A nanobody against a globin

This globin site poses a mixed chemical problem. Its helices present aromatic and methionine side chains, while nearby loops carry lysine, arginine and tyrosine. A binder has to cover the nonpolar surface without leaving the polar groups buried and unpaired.

Target globin: MNQFNIASSNIYDKLGGEAFFYKLVDKFYDFIESDELLRPMYPEDLEPGKSHLAKFLIQFWGGPKQYSEERGHPRLRSRHMQFPIGDKERNIWVSHMISALKSMDINQGELKTLQNYFEKTATMMINK

Starting nanobody (VHH): QVQLQESGGGLVQAGGSLRLSCAASGSTSVFHMMDWDRQAPGKQRELVATIFFDGSTRYADSVKGRFTISRDNAKNTVYLQMNSLKPEDTAVYYCNALDFNFFRGGISYWGQGTQVTVSS

Numbering runs sequentially along each chain and follows no antibody scheme. All structures and the effects of all substitutions are computed predictions, not measurements. At the start, the binder meets the target with its three variable loops, CDR1, CDR2 and CDR3, and with part of its framework. Every substitution is in the binder, and each mutant is made from, and compared with, the best design so far.

1. Due to F31G in CDR1, the predicted interaction is undermined. F31 only grazes target M124, yet the glycine mutant has no reliable bound pose. So light a contact hardly explains the loss, and glycine may instead make the loop too flexible.

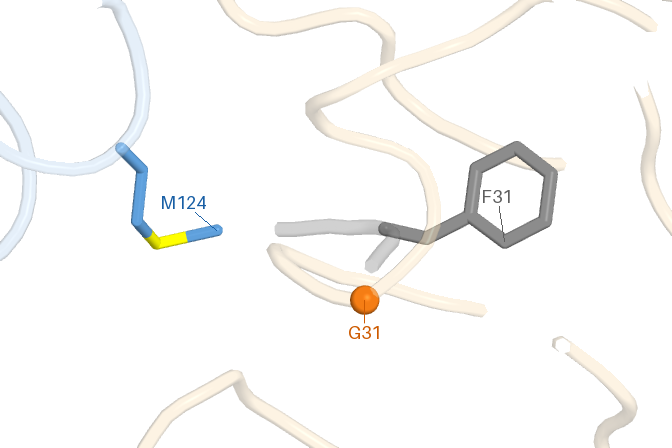
F31G beside target M124, with the old side chain in gray, the new one in orange and the target in blue. Throughout, dashed lines are the polar contacts of just the one model drawn; some don't hold up in repeat predictions, and the text doesn't count them.

2. Following I107V in CDR3, predicted binding is essentially unaltered. Isoleucine rests against target S78, whereas the shorter valine just brushes target H80, and binder L47 gains a contact with target K65. The S78 contact seems to matter little, and the starting design is retained.

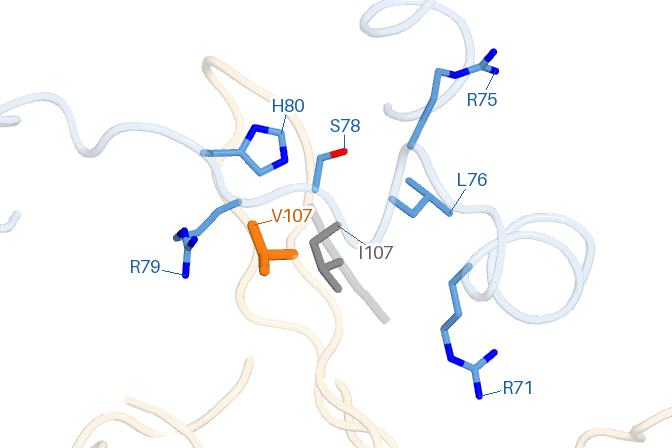
I107V near target R71, S78, R79 and H80.

3. The F102T and F103H substitutions in CDR3 greatly reduce predicted affinity. F102 lies among target L53, W93, Y117, F118 and M125, and F103 reaches target L38, M41, I85 and W93. Both backbones hydrogen-bond to target Y42. The mutant cannot be placed with confidence, probably because smaller, more polar side chains fill this hydrophobic pocket poorly, though neither substitution is tested alone.

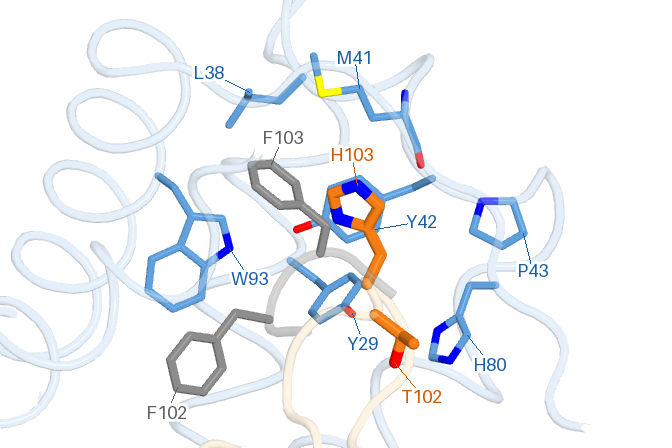
F102T and F103H laid onto the earlier pose, with target L38, M41, Y42 and W93.

4. Due to R58P in CDR2, the modelled interaction is weakened. R58 skims target F4, I6, Q59, F60 and G62, and with proline no dependable pose emerges. Proline lacks a backbone NH and restricts the chain, so it may distort this segment as well as removing arginine's reach.

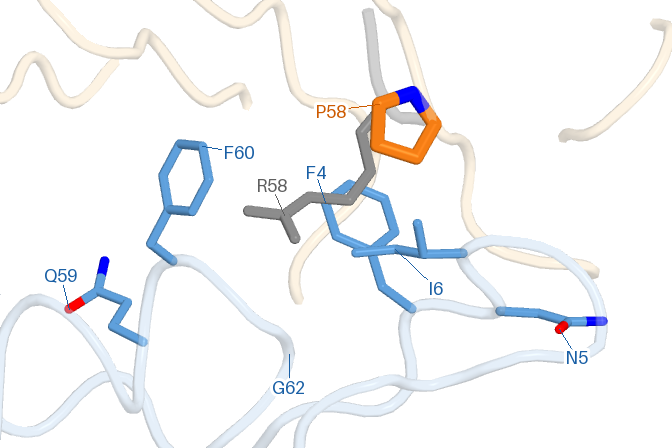
R58P near target F4, I6, Q59, F60 and G62.

5. Following L98K in CDR3, predicted binding is reduced. Leucine sits against the rings of target F56 and Y67, while the lysine mutant's placement is uncertain. A charge is likely costly to bury beside these aromatic side chains.

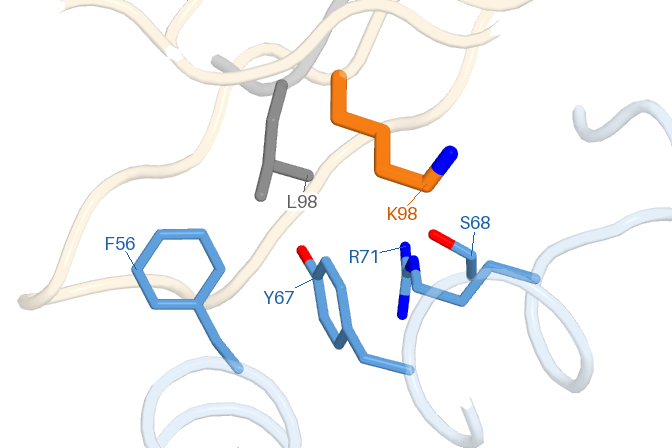
L98K with target F56, Y67, S68 and R71.

6. The M33W substitution in CDR1 is roughly neutral for predicted affinity. Methionine makes only glancing contact with target F56, Q59 and F60, and tryptophan presses against all three. There appears to be room for a large ring, but the closer packing brings no clear benefit and M33 stays.

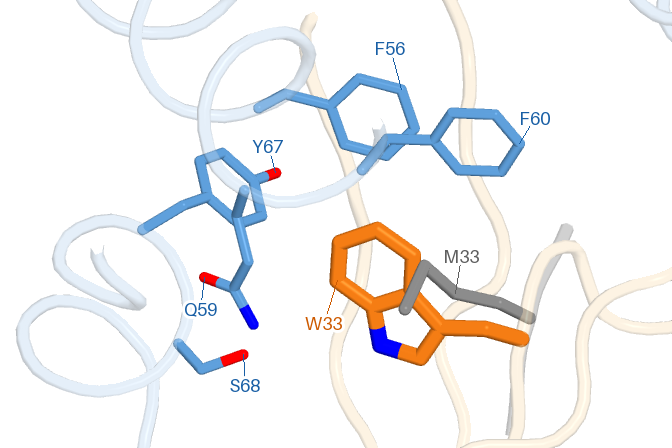
M33W facing target F56, Q59 and F60.

7. With H32M in CDR1, the predicted interaction is largely undisturbed. Methionine keeps histidine's contacts with target F56 and T121 but loses target M124 and the hydrogen bond to target Y117. Elsewhere, binder D37 gains a salt bridge to target R71 while CDR3 sheds some packing. These changes may cancel, and H32 stays.

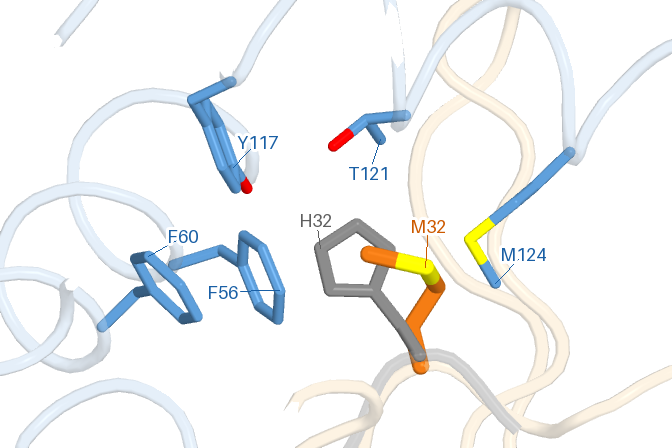
H32M among target F56, Y117, T121 and M124.

8. Following N101D in CDR3, predicted binding is enhanced. Asparagine has no consistent target partner, whereas aspartate lies against target M125. The pose shifts: binder M33 meets target F60 and binder N96 hydrogen-bonds to target K65, although binder F103 loses some packing. Aspartate forms no salt bridge to the target, so the gain may come from reseating the loop. This mutant becomes the best design so far.

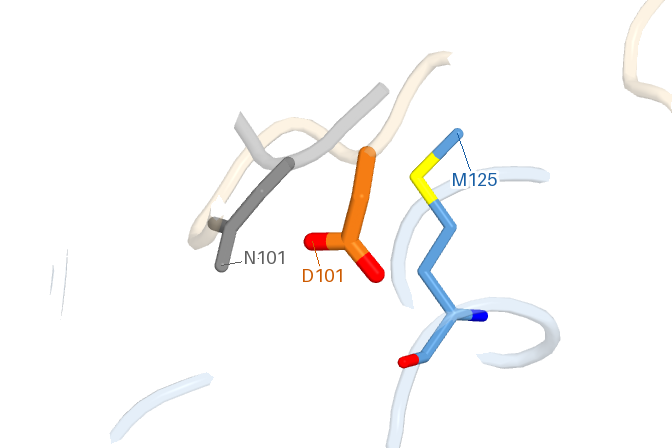
N101D beside target M125.

9. The F100S substitution in CDR3 reduces predicted affinity. Phenylalanine spans target L53, F56 and Y67, but serine reaches only F56. Although binder F102 also picks up that residue, a small polar side chain probably leaves too much of the nonpolar patch uncovered.

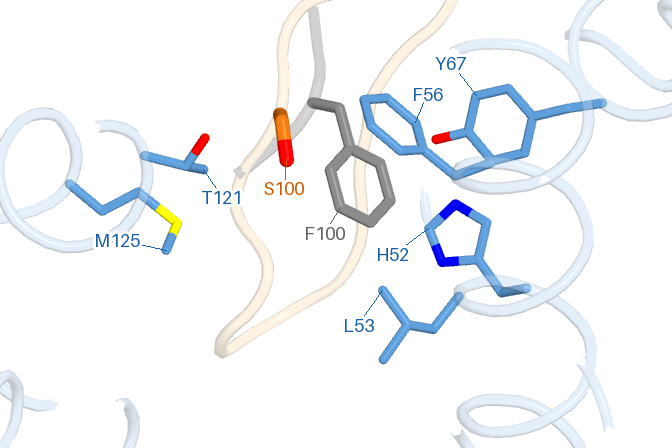
F100S with target L53, F56 and Y67.

10. Due to F100M and I107L in CDR3, the modelled interaction is reinforced. M100 keeps target F56 and trades target L53 and Y67 for M125. I107, by now against target P74 and R77, gives way to a leucine that touches only P74. Flexible methionine may fit the nonpolar surface better, but the credit cannot be divided. Both substitutions are carried forward.

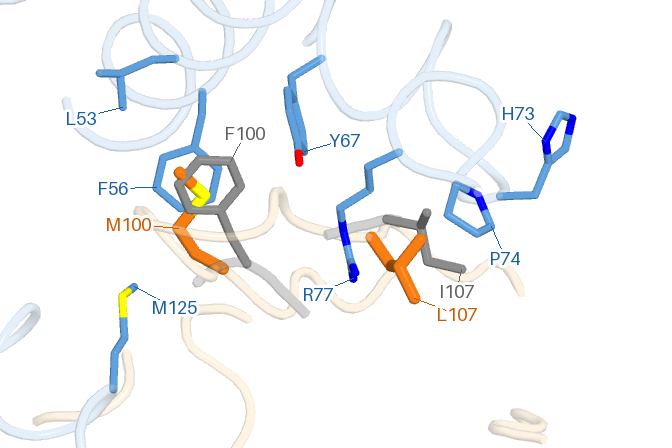
F100M and I107L with target F56, P74, R77 and M125.

11. Following L98G in CDR3, predicted binding is sharply reduced. The side chain that lay against target F56 and Y67 is gone, and no trustworthy pose remains. Together with the lysine mutant, this suggests that the position needs nonpolar bulk.

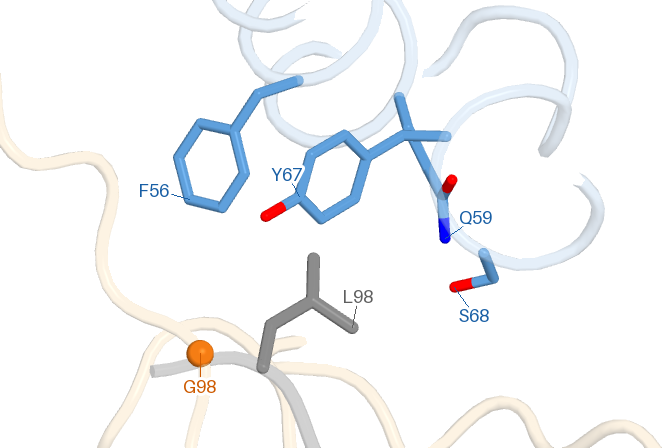
L98G near target F56, Q59, Y67 and S68.

12. The M100L substitution in CDR3 leaves predicted affinity about the same. Leucine preserves the contacts with target F56 and M125 and adds target T121. Either aliphatic side chain seems to supply the hydrophobic cover that serine lacks. M100 is kept.

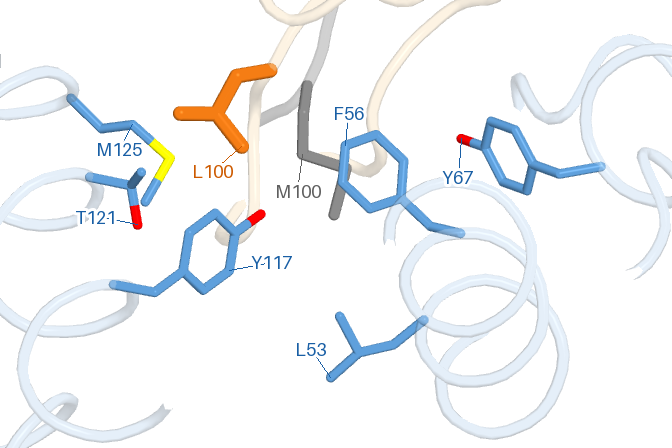
M100L among target F56, T121 and M125.

13. Due to D54Y in CDR2, the predicted interaction is undermined. Aspartate hydrogen-bonds to the backbone of target Q3 and touches target I6. Tyrosine instead leans on target F60, while binder F53 loses that residue and binder F52 loses target I6. The bulky ring may displace its neighbours as well as removing a polar anchor.

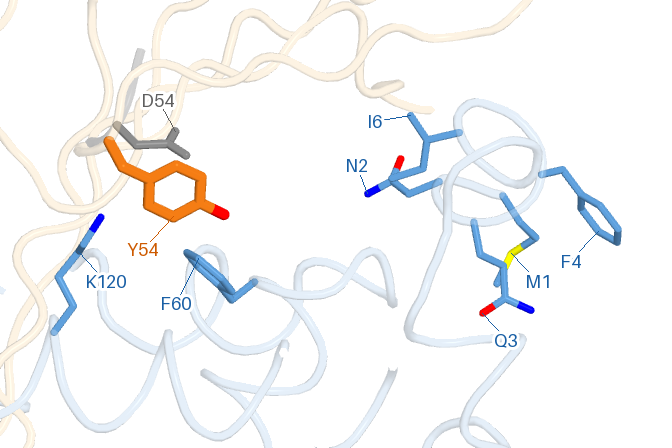
D54Y near target Q3, I6 and F60.

14. Following S108Q in CDR3, predicted binding is greatly reduced. Serine fits against target S68 and R71, with a backbone-to-backbone hydrogen bond to R71. Glutamine still touches R71 but bonds to the backbone of target G72 instead. The binder moves, and its D35 loses the salt bridge to target K65. The longer side chain probably cannot fit the earlier arrangement.

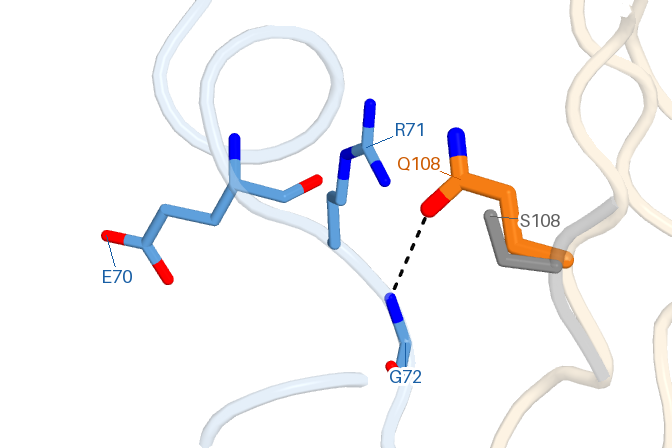
S108Q with target E70, R71 and G72, the old binder laid onto the new pose.

15. The T57L and L98D substitutions, in CDR2 and CDR3, sharply reduce predicted affinity. Position 57 loses a faint contact with target A7. D98 gives up leucine's packing against target F56 and Y67 for a hydrogen bond to Y67 and a salt bridge to target R71. The pose changes, breaking the bridge between binder D35 and target K65. Earlier mutants at 98 point to the lost leucine as the likely cause, though T57L may contribute.

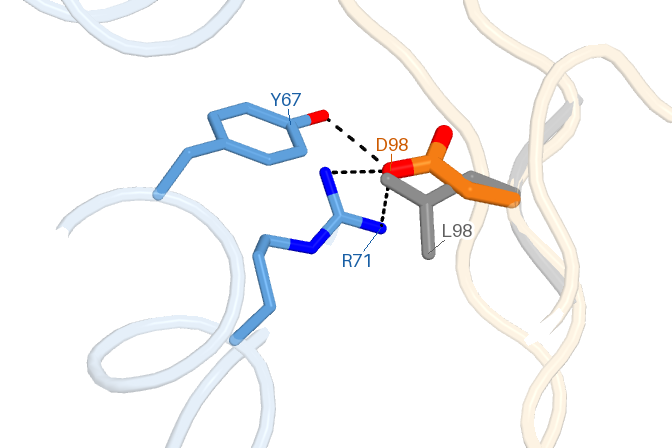
L98D with target Y67 and R71, the old binder laid onto the new pose.

16. Due to D99M in CDR3, the predicted interaction is reinforced. Aspartate has no stable target contact, and methionine only brushes target F56. As the pose shifts, binder V30 and H32 meet target M124 and binder M33 meets target F56, while H32 leaves target F60 and Y117. The benefit is plausibly indirect, arising from how the loops settle. The substitution is kept.

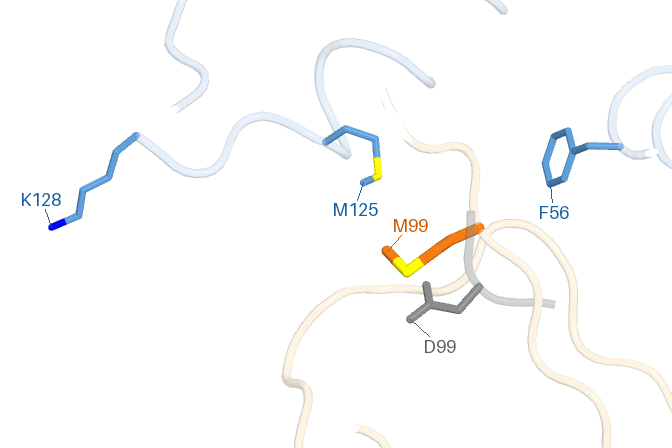
D99M near target F56, M125 and K128.

The best design overall carries D99M, F100M, N101D and I107L, all in CDR3. It is predicted to bind far better than the starting nanobody, and its interface is modelled with confidence.

Final nanobody: QVQLQESGGGLVQAGGSLRLSCAASGSTSVFHMMDWDRQAPGKQRELVATIFFDGSTRYADSVKGRFTISRDNAKNTVYLQMNSLKPEDTAVYYCNALMMDFFRGGLSYWGQGTQVTVSS

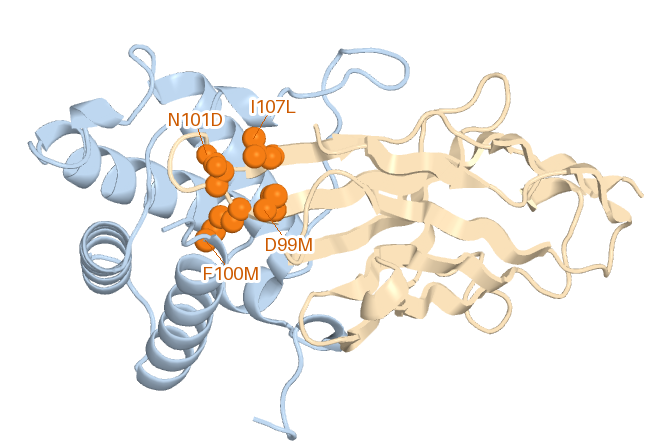
The final complex, with the target in pale blue, the binder in pale orange and the side chains that differ from the start as orange spheres.

Against this target, the predictions favor a largely hydrophobic CDR3. They support leucine at binder position 98 against target F56, methionine or leucine at 100, and phenylalanines at 102 and 103, tested only as a pair, in the pocket around target Y42, I85 and W93. Methionine at 99 and aspartate at 101 are also favored, apparently through the pose they produce.

Around that core, the predictions favor keeping binder D54 and R58, which hydrogen-bond to the target backbone, along with F31 and the small S108. Binder D35 and D37 pair with target K65 in the final model, though neither is tested directly. Extra bulk at 33 offers no clear gain. The changes to avoid are glycine at 31 or 98, charge at 98, small or polar side chains in place of the hydrophobic residues at 100, 102 and 103, proline at 58, a large ring at 54 and a longer side chain at 108.